Biochemist: The target is large ribosomal subunit protein bL12, with this sequence: MADLAQLEEQIVGLSLLDAAELVKKLESRLGVSAAAAAPVMVAGGGGAAAAAPVEEKTEFTVVLTAAGANKINVIKAVREVTSLGLKEAKDLVDGAPKTVKEGVSKDEAATIQKKFQEAGATVEVK

The starting minibinder is: SEREIYLMIIRLLRKVIRREVRRLKREAERRYEARAARLRATIGSKAKAKTKVGYAKLELEDKEAGLSAMEADLNARLDRIEAALN

Co-folded model of the target and the binder:
């Protein structure tokens, strides 16, 4: 009885990192694996069909030619279309002209172009 | 029973994770506000200060999104552990 109360006190005092480690240990002890459910390439990250880029030469490439005056909004747009991290998206925007995305459909390229134009950027679709 | 102890641990972990994510988000917000105030006070150009504050805001938003994702991941993992106990 006192051991359960002491256990509760110890658990409620954990940091976020310690709590994450305890979740991992519970998974291991009980034979539950989150890793099999989380591969980006399999279920949530675009699937097997998206793992190999379409190699059609008629597919479009979106190039960011100029970021414009509102780089913050352009960085947000880059992150939405590319899933890049913040630093990578900032570096892409700061390094314009740069390719944003390749091998997209005409409709997807137009959507991306509109999104960047709304952010104040100049883009080309090739 | 052993199962009841695991279920108690899971329940406590959900509370701790929520508490810690909220605390870390508030700490990041406080640090952002202090950084934004310093940038506005030290940079003579209001346009440059606004841009630098904007970058700091993006960093805050990225950190907050990462914390929310970690919370969602940990809760989903706890859900699977709890299901395995039933």
């Amino acid at each position: 009885m006192a051991d359960l109360a002491q256990l509760e006190e110890q658990i409620v005092g954990l940091s976020l990192l310690d709590a994450a480690e305890l979740v991992k240990k519970l998974e291991s002890r009980l034979g539950v694996s989150a890793a099999a459910a989380a591969p980006v390439m399999v279920a949530g990250g675009g699937g097997a069909a998206a793992a190999a880029p379409v190699e059609e030469k008629t597919e479009f490439t979106v190039v960011l030619t100029a970021a414009g005056a509102n780089k913050i909004n352009v960085i947000k747009a880059v992150r939405e279309v590319t899933s890049l991290g913040l630093k990578e998206a900032k570096d892409l925007v700061d390094g314009a002209p740069k390719t944003v995305k390749e091998g997209v459909s005409k409709d997807e390229a137009a959507t991306i172009q509109k999104k960047f134009q709304e952010a104040g950027a100049t883009v080309e679709v090739k | 029973s052993e199962r009841e102890i695991y279920l108690m641990i899971i329940r406590l972990l959900r509370k701790v994770i929520r508490r810690e994510v909220r605390r870390l988000k508030r700490e990041a917000e406080r640090r952002y506000e202090a950084r934004a105030a310093r940038l506005r006070a030290t940079i003579g150009s209001k346009a440059k200060a606004k841009t630098k504050v904007g970058y700091a805001k993006l960093e805050l938003e990225d950190k907050e999104a990462g914390l929310s994702a970690m919370e969602a991941d940990l809760n989903a993992r706890l859900d699977r552990i709890e299901a395995a106990l039933n």

Structural biologist: Every structure and binding outcome here is predicted rather than measured.

Biochemist: The binder's Leu85, in its second helix, rests against target Leu30. Is p.Leu85Ser expected to increase affinity?

Structural biologist: No change is expected. Serine keeps no steady hold on the target, so this hydrophobic contact seems dispensable. The starting design remains the current lead.

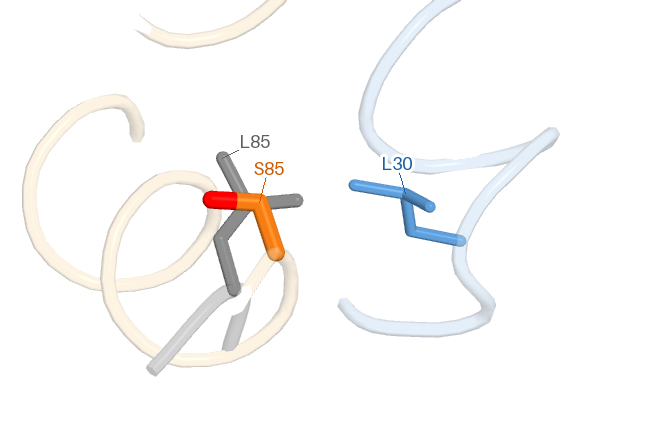
Replacement p.Leu85Ser beside target Leu30, with the old side chain gray, the new one orange and target residues blue. Throughout, dashed lines are the polar contacts of just the one model drawn; the description keeps to bonds found in a majority of the models.

Biochemist: Binder Val21, in the first helix, touches target Leu16. Does p.Val21Asp impair binding?

Structural biologist: No, predicted binding is intact. Aspartate loses the contact, but other binder residues also surround that leucine and probably suffice.

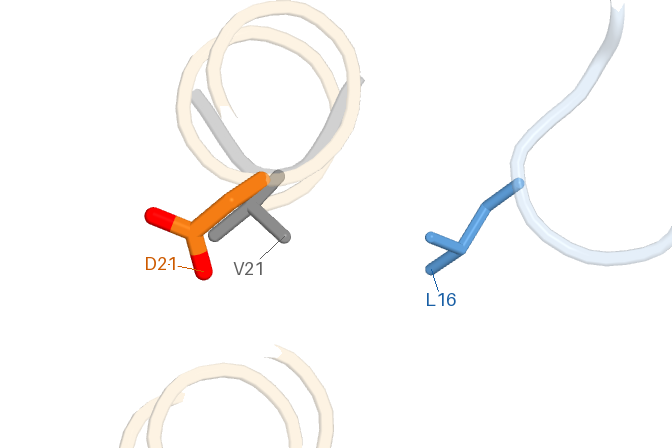
Replacement p.Val21Asp with target Leu16.

Biochemist: Binder Ile17 meets the same leucine. Which way does affinity move with p.Ile17Thr?

Structural biologist: It stays put in the prediction. The smaller, more polar threonine only grazes target Leu16 and Ala19, so bulk here seems optional.

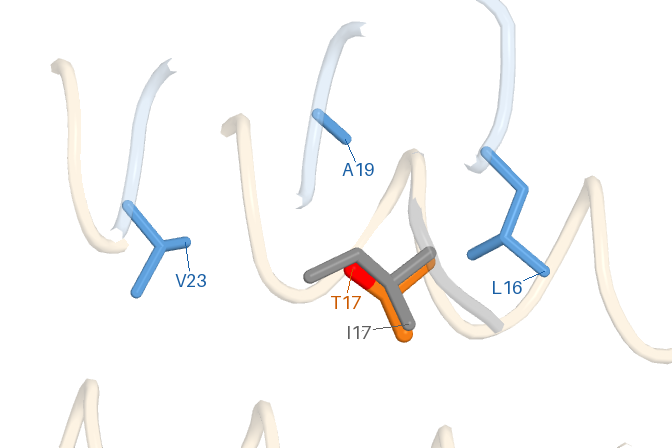
Replacement p.Ile17Thr with target Leu16, Ala19 and Val23.

Biochemist: Binder Ala84 just brushes target Val32. With p.Ala84Gln, would binding suffer?

Structural biologist: No, it should hold steady, by prediction. The longer glutamine lies against that valine, but this peripheral contact apparently adds little.

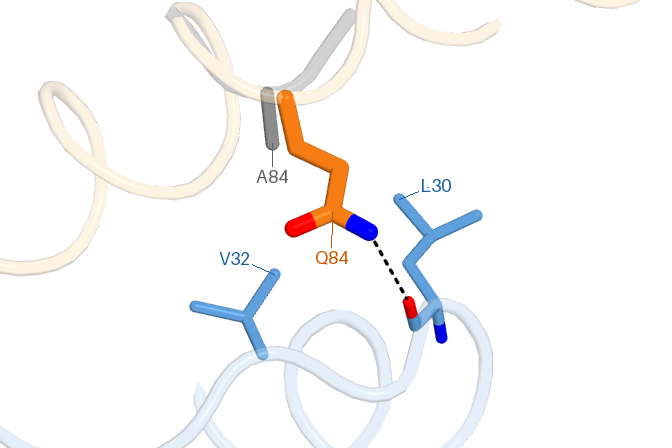
Replacement p.Ala84Gln with target Leu30 and Val32.

Biochemist: Binder Arg77 lies along target Val23 and Glu27, forming a salt bridge with the glutamate. Is binding better after p.Arg77Phe?

Structural biologist: No, it's predicted to be worse. Phenylalanine touches both residues but cannot pair with the charge, which is the likely cost. Binder Tyr6 and Leu85 also lose contacts with target Arg29 and Leu30, respectively.

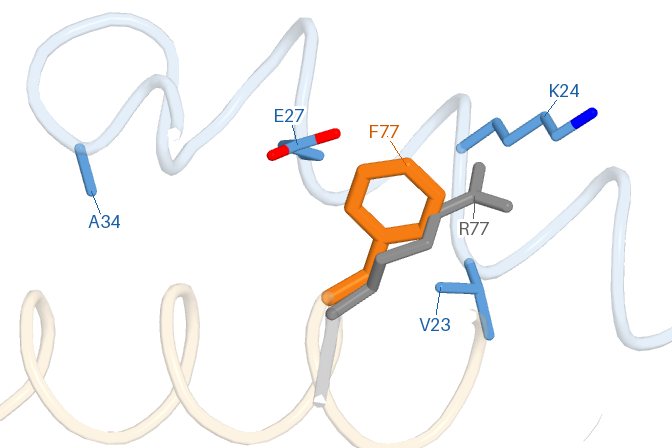
Replacement p.Arg77Phe with target Val23, Lys24 and Glu27.

Biochemist: Binder Glu59, in the second helix, sits against target Leu86. How does p.Glu59Gln compare with the current lead?

Structural biologist: It binds better in the model and becomes the current lead. Glutamine keeps the contact, while binder Tyr55 trades target Ile72 and Ile75 for Leu86. A neutral amide may suit that hydrophobic neighbor better than a charge, though the contacts alone don't explain the gain.

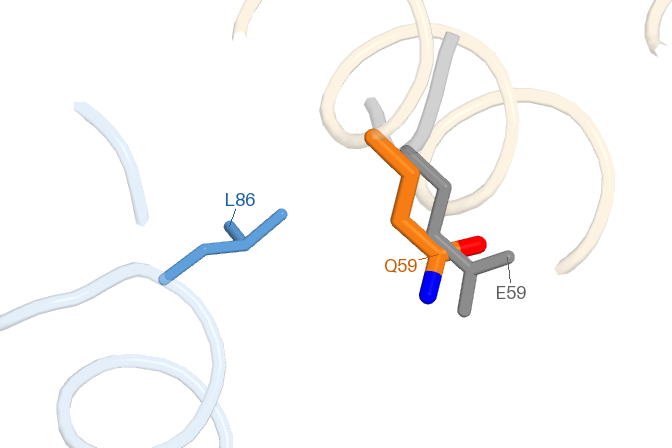
Replacement p.Glu59Gln with target Leu86.

Biochemist: Binder Tyr55 now leans on target Leu86 and Lys90. Is p.Tyr55Ser expected to raise affinity?

Structural biologist: No, a large decrease is expected. The binder shifts, serine merely skims target Lys101, and binder Leu58 loses target Ile72, Lys76 and Leu86. The broad ring probably helps seat this part of the helix.

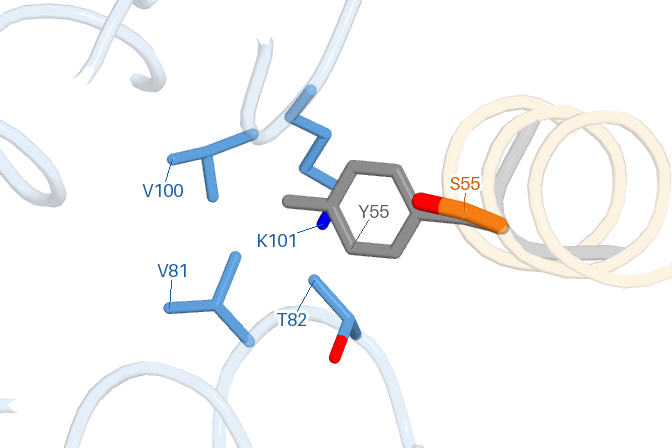
Replacement p.Tyr55Ser, with the old binder laid onto the new pose, near target Val81, Thr82, Val100 and Lys101.

Biochemist: Back to binder Leu85, against target Leu30. Does p.Leu85Arg impair binding?

Structural biologist: No, modelled binding is preserved. Arginine keeps the contact, plausibly through its hydrocarbon stem, and binder Arg80 gains a salt bridge with target Glu27. With serine also tolerated, position 85 looks permissive.

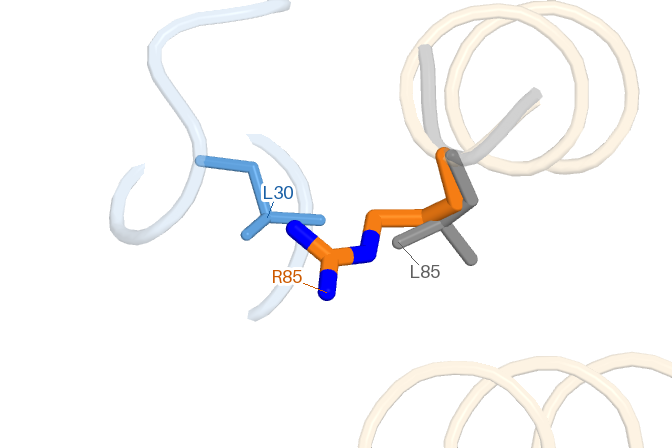
Replacement p.Leu85Arg with target Leu30.

Biochemist: Binder Met70 reaches from the second helix to target Leu16. Where does p.Met70Asn take affinity?

Structural biologist: Nowhere, as computed. Asparagine hardly reaches the leucine, while binder Arg80 gains a hydrogen bond to the backbone of target Ala34. Again, one contact with target Leu16 seems expendable.

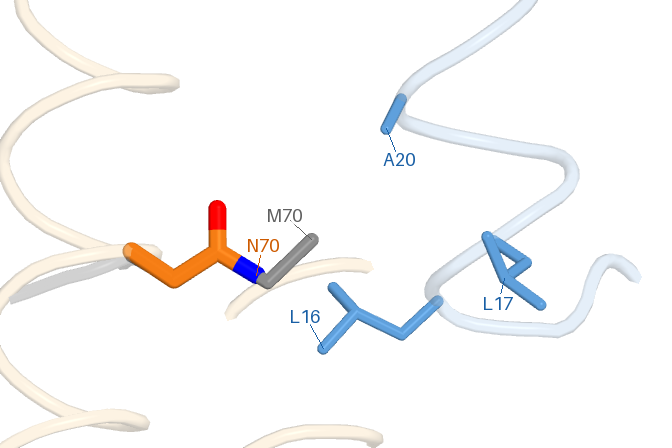
Replacement p.Met70Asn with target Leu16, Leu17 and Ala20.

Biochemist: The binder's own Glu27, in the first helix, has no steady target contact. Would binding suffer with p.Glu27Ala?

Structural biologist: No, it's predicted to hold. Alanine makes no lasting contact either, so there is probably little at stake.

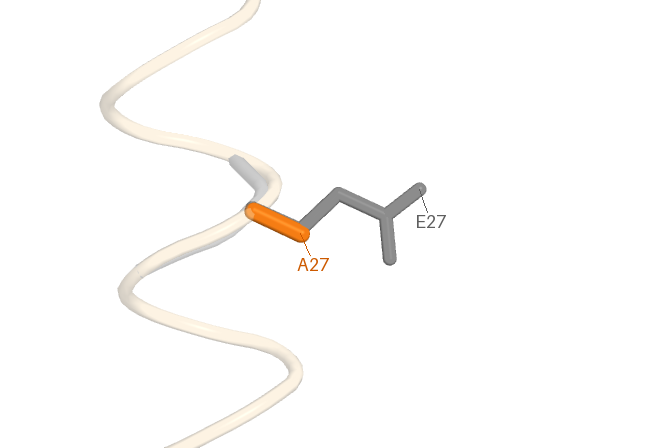
Replacement p.Glu27Ala, with no target residue close enough to draw.

Biochemist: Binder Glu64, in the second helix, also lacks a steady partner. Is binding better after p.Glu64Tyr?

Structural biologist: Not better; the prediction is unchanged. Tyrosine finds no partner either, and an aromatic ring presumably needs a surface within reach to help.

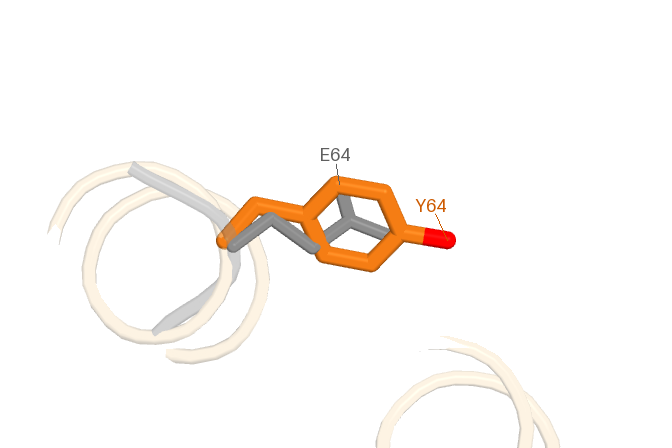
Replacement p.Glu64Tyr, with no target residue close enough to draw.

Biochemist: Binder Thr51, in the same helix, grazes target Ile72. How does p.Thr51Tyr compare with the current lead?

Structural biologist: It's predicted to bind far better and becomes the current lead, retaining Gln59. Tyrosine nestles against target Lys71, Ile72, Ile75 and Asp94, and hydrogen-bonds to the aspartate. The ring likely covers hydrophobic surface beyond threonine's reach, while its hydroxyl satisfies the polar edge.

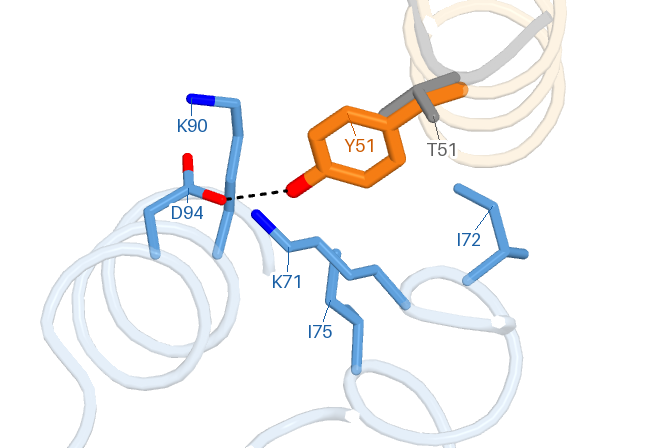
Replacement p.Thr51Tyr with target Lys71, Ile72, Ile75, Lys90 and Asp94.

Biochemist: Binder Tyr6, in the first helix, contacts target Leu26, Arg29 and Leu30, with a hydrogen bond to the arginine. Is p.Tyr6Gln expected to increase affinity?

Structural biologist: No change is expected. Glutamine only brushes target Leu30. New contacts may compensate: binder Leu13 reaches target Ile11, binder Leu58 reaches target Ile75, and binder Arg80 pairs with target Glu27.

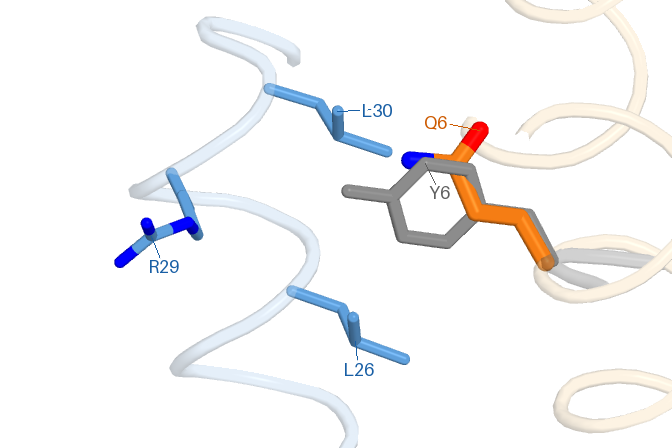
Replacement p.Tyr6Gln with target Leu26, Arg29 and Leu30.

Biochemist: In the current lead, binder Arg80 lightly touches target Glu27, Val32 and Ala34. Does p.Arg80Ala impair binding?

Structural biologist: No, it's left intact in the model. Alanine just skims target Val32. The arginine's polar contacts come and go between mutants, so they probably contribute little.

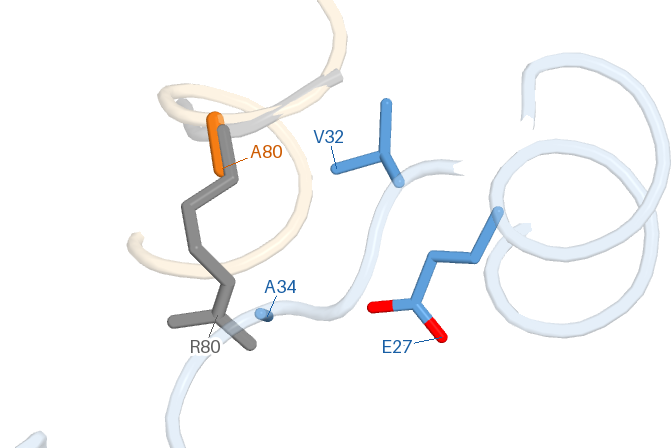
Replacement p.Arg80Ala with target Glu27, Val32 and Ala34.

Biochemist: Binder Asp62 forms a salt bridge with target Arg79. Which way does affinity move with p.Asp62Gln?

Structural biologist: Sharply downward, by prediction. Glutamine has no steady contact and the binder shifts. Binder Tyr51 loses target Lys71 and Ile72, and binder Glu20 loses its hydrogen bond to the backbone of target Leu16. The charge pair probably fixes the helix in position.

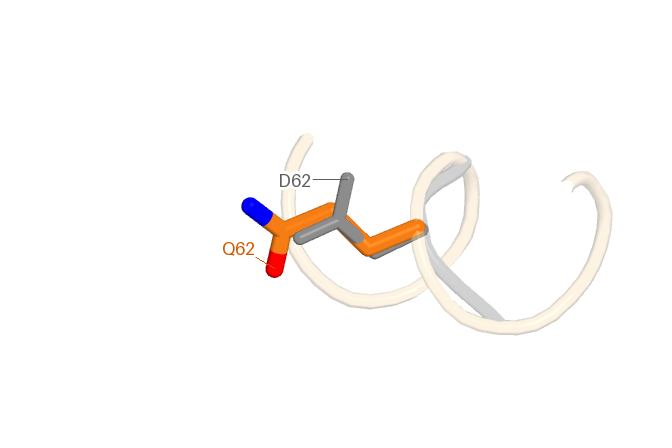
Replacement p.Asp62Gln, with the old binder laid onto the new pose and no target residue close enough to draw.

Biochemist: Back to binder Met70, against target Leu16. Would binding suffer with p.Met70Leu?

Structural biologist: No, it's expected to stay level. Leucine preserves the contact, but asparagine fares similarly with hardly any, so this position seems undemanding.

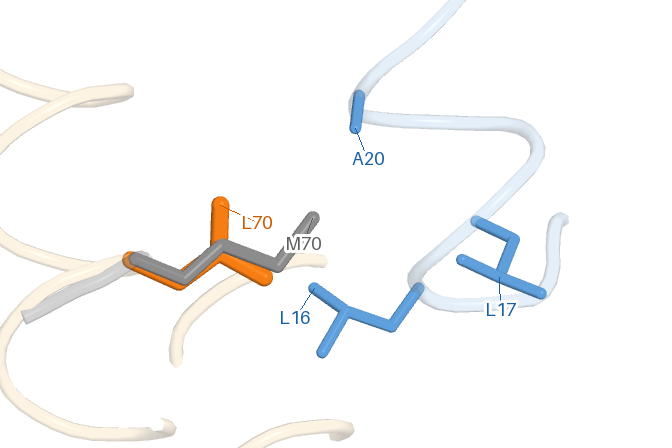
Replacement p.Met70Leu with target Leu16, Leu17 and Ala20.

Biochemist: Binder Leu58 fits against target Ile72, Lys76 and Leu86. Is binding better after p.Leu58Val?

Structural biologist: No, the prediction is worse. Valine keeps only target Leu86. It is still hydrophobic, but probably too short to span the patch.

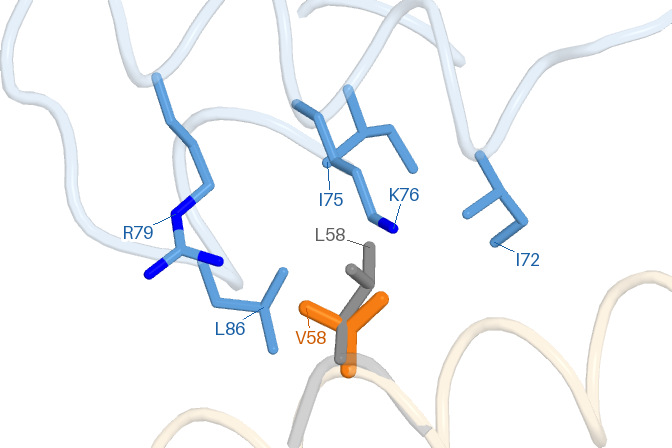
Replacement p.Leu58Val with target Ile72, Ile75, Lys76, Arg79 and Leu86.

Biochemist: Which design is best overall?

Structural biologist: The one carrying p.Thr51Tyr + p.Glu59Gln, predicted to bind far better than the starting design, with a confidently modelled interface. Its sequence is: SEREIYLMIIRLLRKVIRREVRRLKREAERRYEARAARLRATIGSKAKAKYKVGYAKLQLEDKEAGLSAMEADLNARLDRIEAALN

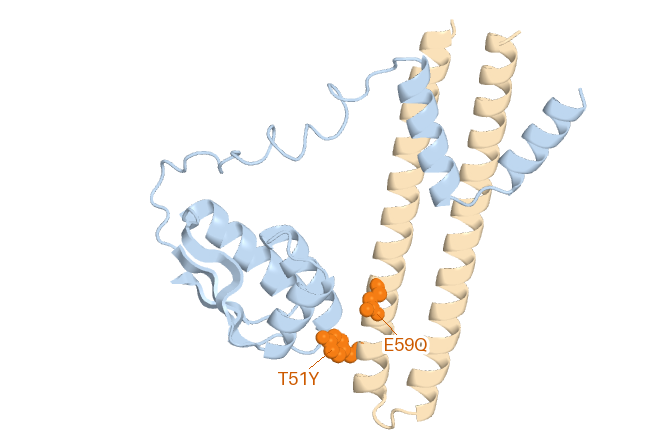
The whole final complex, with the target pale blue, the binder pale orange and the side chains that differ from the start as orange spheres.

Biochemist: So what does this target want from a binder?

Structural biologist: The predictions favor a close fit between the binder's second helix and the target patch around Ile72, Arg79 and Leu86. On the binder, that means tyrosine at 51 to cover the isoleucines and bond to target Asp94, a large ring at 55, leucine's reach at 58, neutral glutamine at 59, and aspartate at 62 to pair with target Arg79. Further along, they favor arginine at 77 opposite target Glu27.

The binder's Ile9, Leu12, Leu13, Val16, Leu74, Leu78 and Ile81 supply hydrophobic contacts to the target's N-terminal region, though no mutant tests them. Binder positions 6, 17, 21, 70, 80, 84 and 85 tolerate the single replacements tried, and changes away from the interface, at 27 and 64, bring no predicted gain. What the predictions disfavor is shrinking binder residue 55 or 58, or giving up the salt bridge at 62 or 77.